A binder to this site on a YbaY family lipoprotein had to meet mixed chemistry: strands offering backbone hydrogen bonds, loops carrying both nonpolar and amide side chains, and several positive charges. This series ranked variants of a nanobody against that surface. All structures and binding effects were computed, and confirming them would take experiments.

Target sequence: MKIFSLFAATLLLGAAPTTQAQTVINGVTITKPGQKAAAPTRRTVPAFVDQNIPADWVDVRGRVATGSAGRTDLPAGSKVTVELRDITVPTAAKTLVSTTFPSASLPVSYQLVSSPRRFTSSGQYAVRVSVNNAAGKLIYSNTVQQLINPAAKRILADMRVSAP

Starting nanobody: QVQLVESGGGLVQAGGSLRLSCAASGFNVSSNFVGWYRQAPGKQRELVAAIFPFQLPDYADFVEGRFTISRGNAKNTVYLQMNSLSVEDTAVYYCATHRRPGGGPAREYWGQGTQVTVSS

The two are predicted to dock like this:
Amino acid sequence: MKIFSLFAATLLLGAAPTTQAQTVINGVTITKPGQKAAAPTRRTVPAFVDQNIPADWVDVRGRVATGSAGRTDLPAGSKVTVELRDITVPTAAKTLVSTTFPSASLPVSYQLVSSPRRFTSSGQYAVRVSVNNAAGKLIYSNTVQQLINPAAKRILADMRVSAP
Amino acid sequence: QVQLVESGGGLVQAGGSLRLSCAASGFNVSSNFVGWYRQAPGKQRELVAAIFPFQLPDYADFVEGRFTISRGNAKNTVYLQMNSLSVEDTAVYYCATHRRPGGGPAREYWGQGTQVTVSS
């Protein structure tokens, strides 16, 4: 004889916990009061720095992640470095701007901002990521070159990294 | 009541050095864009160096490693250390920031400028 009635729903009717939206960019936690957390299927970039960026400046944002679907833990003291590079002459590649910040895990979000005067219409530009442990040993980097088009001004460039 | 006040300009011989200061009030230099610009007679205003939160500074190509932008967070001041100056560096130097006061329209805020004159 089968019994189907399993009522295990004790519904607590109370105020739902209020979660403040938190976003971390370049290792800095940004919290806006009352702002809802971004939807997980749409990638958004926090706007707080957009309000203070000169209108014609190039703003490159993205996420640094491994190929894994979830969190990748990093050794204690690990640092993420993200560079925007001029690679027009491959043997003379030049870092235009960069950021370095500590992180305990991937994915992480980054932002780089650069003057439009750093770019020419005939140039080639890329984002590079390196993750180093506390001893300075490279433990992750991007193996595929990530080109960007500075004429777009507001650029989303997600970075996939792997162990060397 | 954002204000920017430049100082440290003057006359210097070629090969010499100057340190410019941009004293800021009404915002924190540690969390905002600050740029140094210059304008030579008959030329358009051009970026020299910019500092942004959480990234290394952005320099114009003509700087060629001679200038360094930095923050003094305790004094809410942005500096431009200029070394190996040449006559071509003669200009009025301005500092600037961008802000949206009270969430309104974006505004540029400029200092009054400080004259740098490099003699040969």

Numbering runs sequentially along each chain, without an antibody scheme, and residues belong to the binder unless marked as the target's. The starting nanobody was the first lead.

Round 1 made R100Y in CDR3, where the arginine lay against target Q51. Incorporating it was predicted to leave affinity about the same. Tyrosine kept that contact, suggesting that it needed no positive charge.

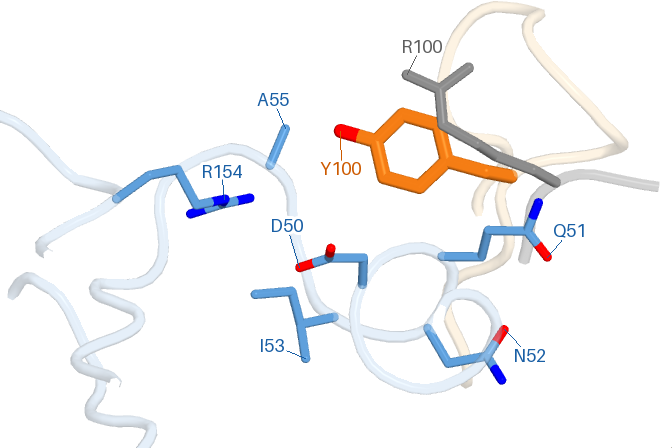
R100Y near target Q51 and N52, with the old side chain gray, the new one orange and target residues blue. Only one of the repeated predictions is pictured each time, with dashes for its possible hydrogen bonds; the text counts only contacts that most of the models share.

Round 2 combined N32Q/P57I. N32 in CDR1 hydrogen-bonded to target N52, while P57 in CDR2 had no steady partner. The binder bearing both fell far below the current lead in predicted binding. It could not be placed reliably, leaving the cause unresolved.

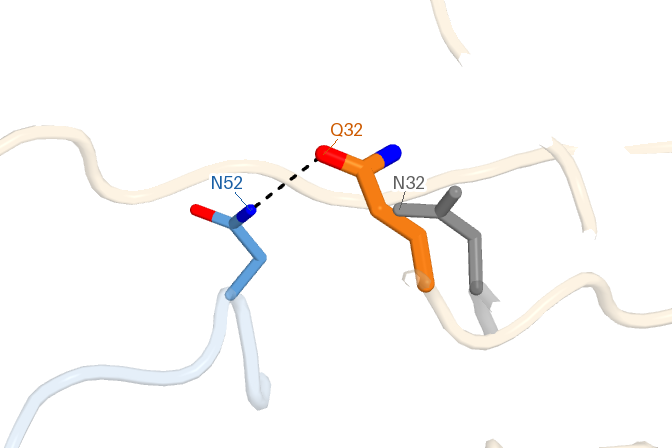
N32Q beside target N52.

Round 3 made H98V in CDR3, where the histidine rested on target P54. In this variant, the modelled hold on the target was stronger, and it became the current lead. Valine touched target N52, I53 and P54, so a compact nonpolar branch probably fitted this loop better.

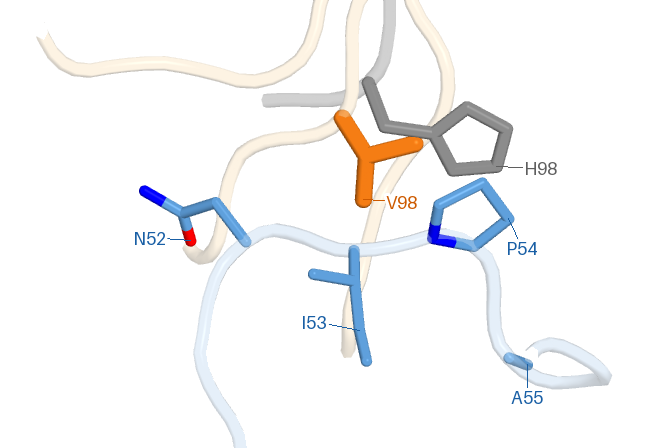
H98V with target N52, I53 and P54.

Round 4 tested Y59E at a CDR2 residue that grazed target R118. Versus the current lead, this was predicted to be an equally good binder, and it was not kept. The pose shifted, but the contact stayed marginal despite the complementary charge.

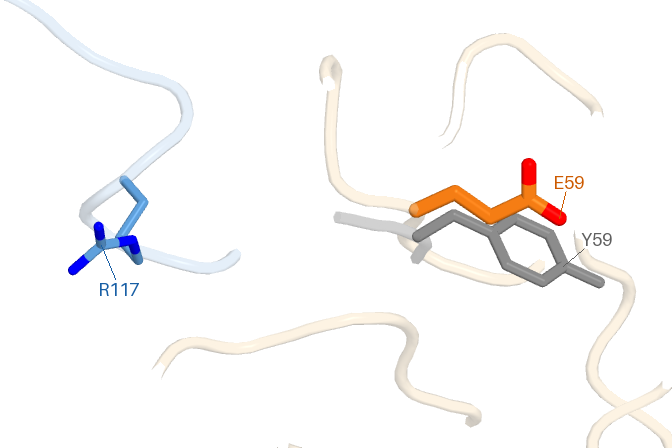
Y59E beside target R117.

Round 5 made F33V in CDR1, where the ring lay against target P54 and W57. The substitution was expected to weaken the complex greatly. No dependable pose emerged; valine may have been too small to cover those two rings.

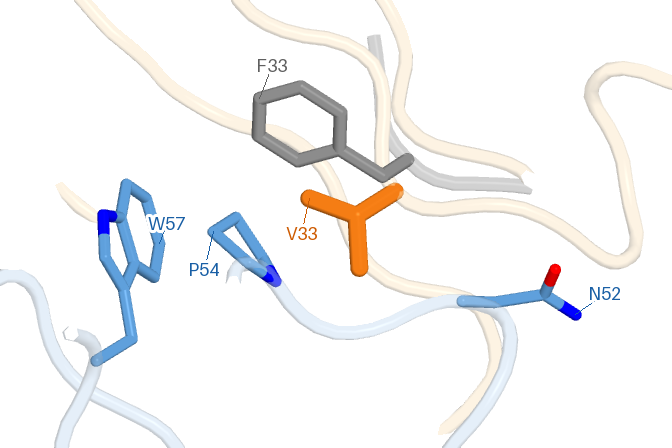
F33V with target P54 and W57.

Round 6 tested N32S, where the asparagine now only brushed target N52. Incorporating it made little difference to computed affinity, so N32 stayed. The pose moved and serine found no steady partner, suggesting that this contact contributed little.

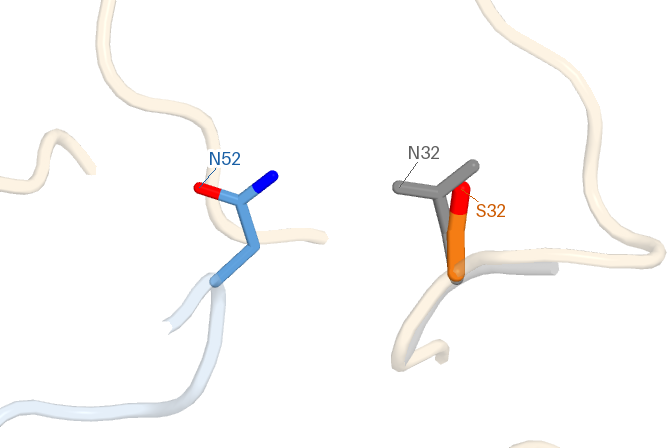
N32S beside target N52.

Round 7 made Q55F in CDR2. The glutamine touched target T99 and V113 and hydrogen-bonded to the latter's backbone. The binder bearing Q55F was predicted to underperform the current lead badly. Its placement was uncertain, plausibly because phenylalanine added bulk and could not supply that bond.

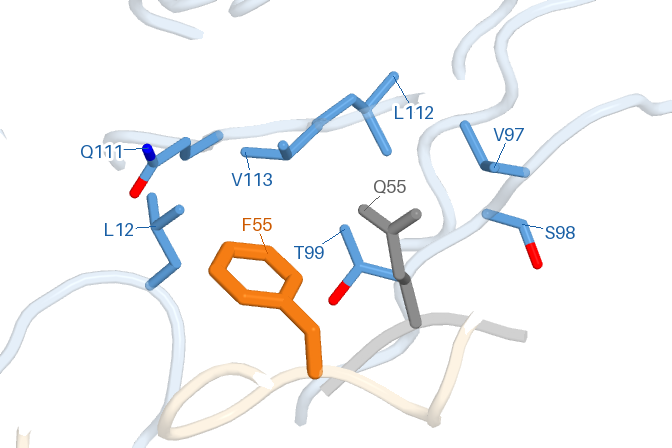
Q55F with target T99, L112 and V113.

Round 8 combined F52L/A106R. F52 in CDR2 contacted target I53, Q111 and V113, while A106 in CDR3 had no regular contact. In this variant, the modelled hold was stronger, and both substitutions were carried forward. In a shifted pose, L52 met target W57 and V113. R106 lay against target A55 and hydrogen-bonded to the backbones of target D50 and I53, despite the like charge of target R154 nearby. Either the repacking or the added bonds could have explained the gain.

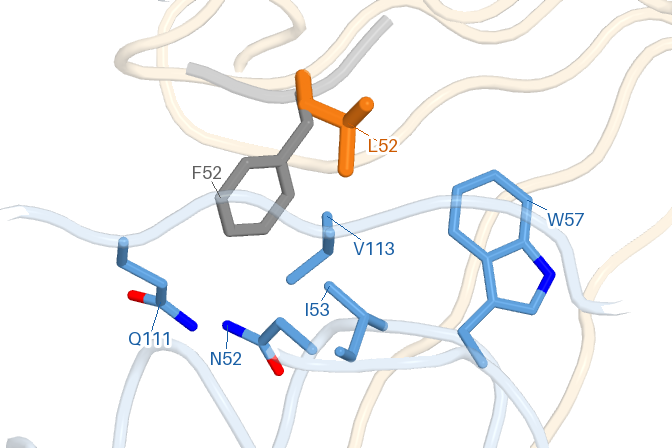
F52L with target I53, W57 and V113.

Round 9 made F54E in CDR2, where the ring covered target V28 and the backbone hydrogen-bonded to target N26 and T99. Versus the current lead, the variant was predicted to be much the weaker binder. Of those contacts, only the bond to target T99 survived. A carboxylate was probably a poor partner for the nonpolar valine.

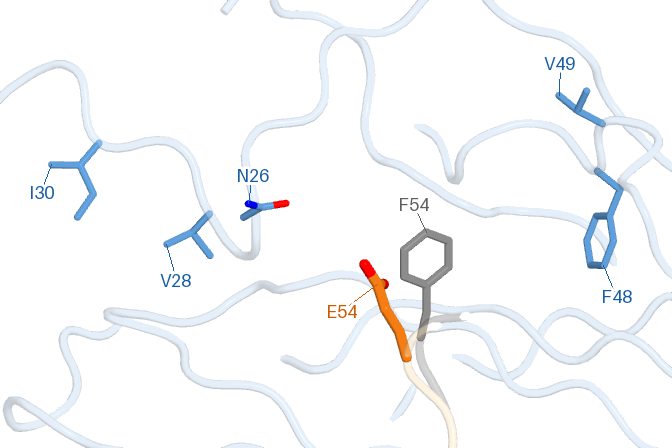
F54E with target N26, V28 and I30.

Round 10 combined Q55E/R100Y. Q55 touched target L112 and bonded to the backbone of target V113, while R100 rested on target Q51. The pair was expected to weaken the complex severely, and it gave no reliable pose. Since R100Y had earlier been neutral, Q55E was the likelier cause: glutamate lacks glutamine's hydrogen-bond donor.

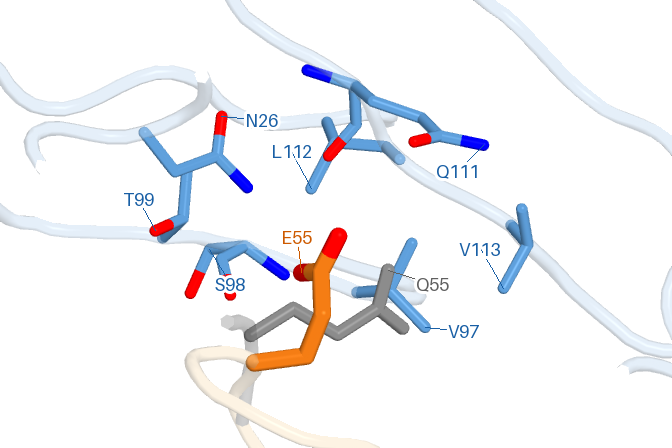
Q55E with target L112 and V113, laid onto the earlier pose.

Round 11 made F54K/Q55S, replacing the ring on target V28 and the amide bonded to target V113. Incorporating both sharply reduced predicted affinity. K54 kept only the backbone bond to target T99, and S55 scarcely reached target V113. D58 also lost contact with target V97 and S114. Either substitution could have been responsible.

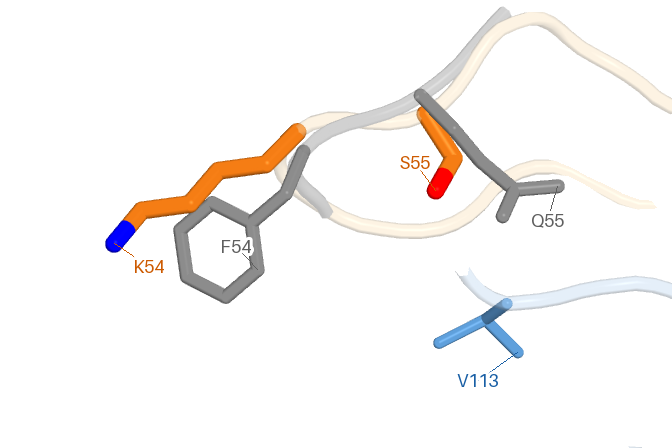
F54K/Q55S near target V113.

Round 12 combined N32S/V98S. N32 skimmed target N52, while V98 sat against target N52, I53 and P54. The binder bearing both trailed the current lead by a wide computed margin. S32 had no steady contact, and S98 retained only target P54. As N32S alone had been tolerated, losing valine's nonpolar surface probably mattered more.

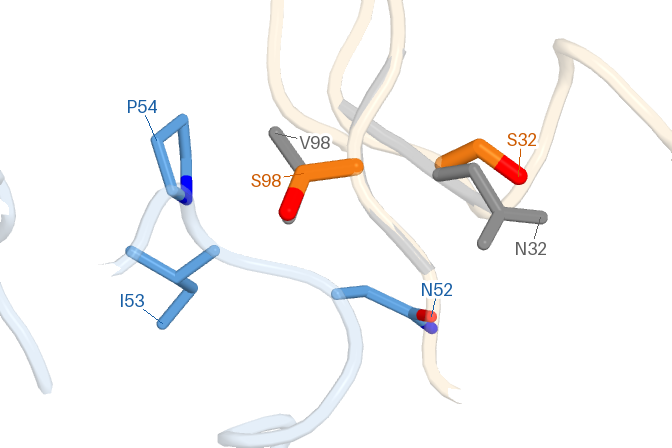
N32S/V98S with target N52, I53 and P54.

Round 13 made F33I/F54Y, changing the ring on target P54 and W57 and the ring on target V28. In this variant, the modelled hold was far weaker. I33 touched target I53 and W57, while Y54 met target P46 and left target N26 and V28. Both residues had lost former partners, so neither could be singled out.

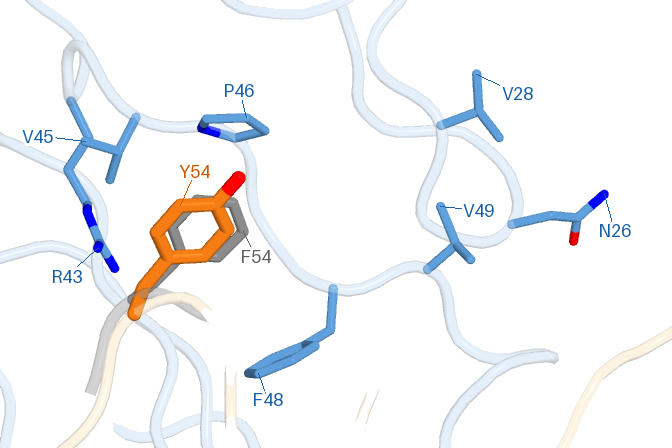
F54Y with target N26, V28 and P46.

Round 14 tested V98L at the contact with target N52, I53 and P54. Versus the current lead, this was predicted to be a far weaker binder. Leucine kept those partners, but L52 lost target W57, and F54 lost target N26 and V28. The longer side chain may have disturbed how CDR2 was seated.

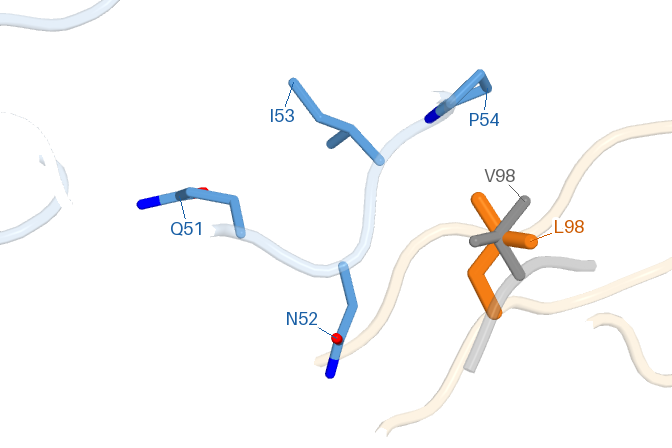
V98L with target N52, I53 and P54.

Round 15 combined L56Q/P57V in CDR2. L56 shared a backbone-to-backbone hydrogen bond with target S98, and P57 lightly touched target L96 and V97. The pair was expected to weaken the complex greatly. Q56 instead contacted target L112 and bonded to the backbone of target V113, while F54 and Q55 lost contacts. Either a competing amide or the loss of proline's rigidity might have rearranged the loop.

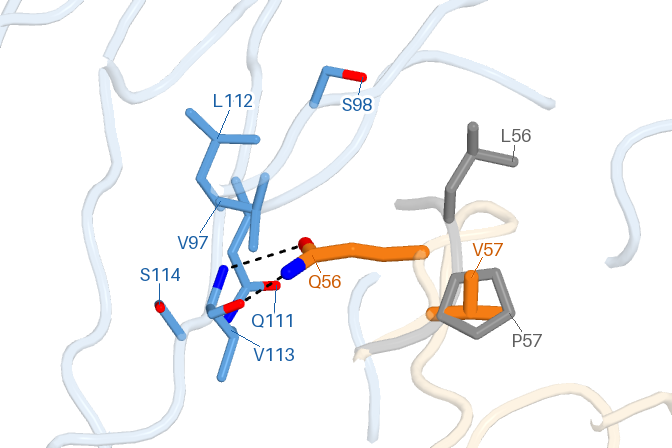
L56Q/P57V with target S98, L112 and V113.

Round 16 made L56T, again at the backbone pairing with target S98. Incorporating it raised predicted affinity greatly, and the variant became the current lead. Threonine preserved the pairing and added a side-chain hydrogen bond to the same residue's backbone, while D58 gained contact with target W57. The short hydroxyl side chain probably secured the strand edge.

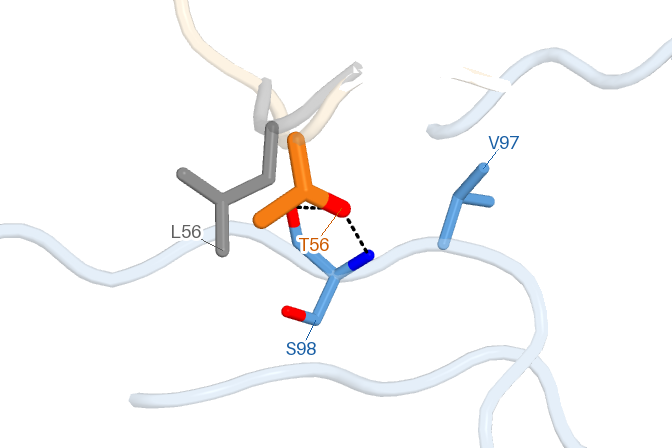
L56T with target V97 and S98.

Round 17 tested R99L in CDR3, where the arginine grazed target N52. The binder bearing it was predicted to perform like the current lead, so R99 stayed. Leucine made the same faint contact, consistent with a peripheral position.

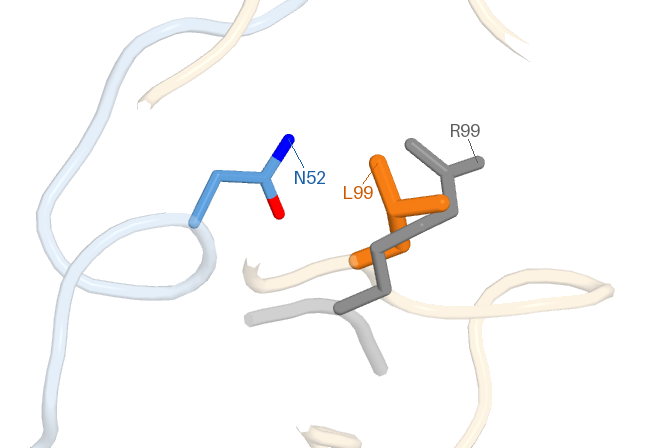
R99L beside target N52.

Round 18 made Q55P, where the glutamine lay against target L112 and V113 and bonded to the latter's backbone. In this variant, the computed hold was much weaker. Proline still touched target V113 but made no hydrogen bond. The pose shifted, and D61 lost its salt bridge to target K94. As with the other replacements here, the missing amide was a likely cause.

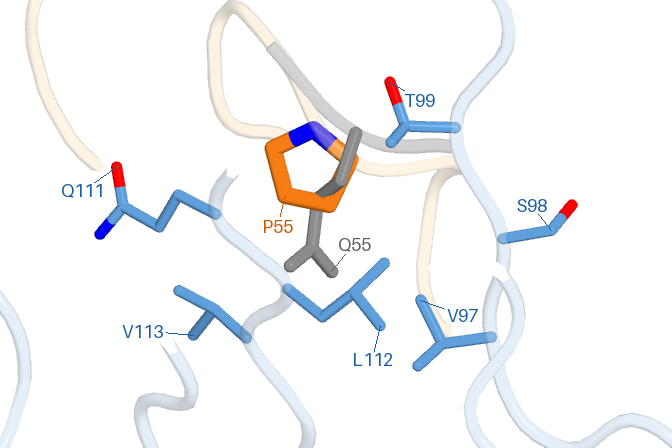
Q55P with target T99, L112 and V113.

The best design overall carried F52L/L56T/H98V/A106R. It had a confidently modelled interface and was predicted to bind far better than the starting nanobody.

Final sequence: QVQLVESGGGLVQAGGSLRLSCAASGFNVSSNFVGWYRQAPGKQRELVAAILPFQTPDYADFVEGRFTISRGNAKNTVYLQMNSLSVEDTAVYYCATVRRPGGGPRREYWGQGTQVTVSS

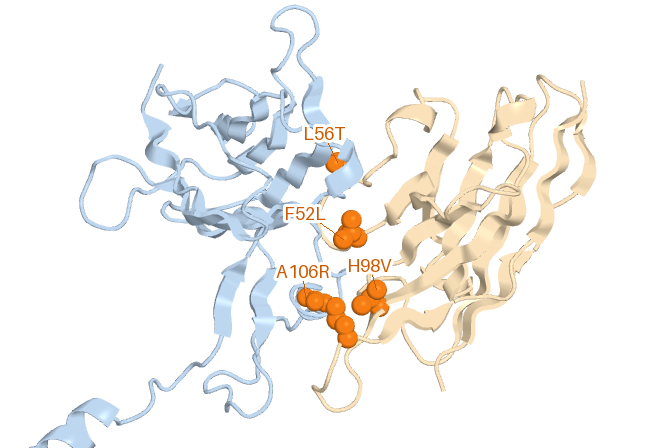
The final complex, with the target pale blue, the binder pale orange and side chains that differ from the start as orange spheres.

The predictions favored an interface built around CDR2, with polar side chains reaching the target's backbone: threonine at 56 for target S98 and glutamine at 55 for target V113. Around these, they favored closely fitted nonpolar groups: phenylalanine at 54 on target V28, phenylalanine at 33 on target P54 and W57, and valine at 98 against target N52 to P54. Leucine at 52 and arginine at 106 were supported only as a pair.

In the final model, L47 and A50 also covered target W57, D58 formed a salt bridge with target R118, and D61 paired with target K94 and R118, though none of these binder positions was varied. Single substitutions at 32, 59, 99 and 100 made little difference. The predictions argued against removing the amide at 55, putting a charge at 54, shrinking the side chain at 33, or going larger or more polar at 98. Replacing P57 also looked risky, although it was never tested alone.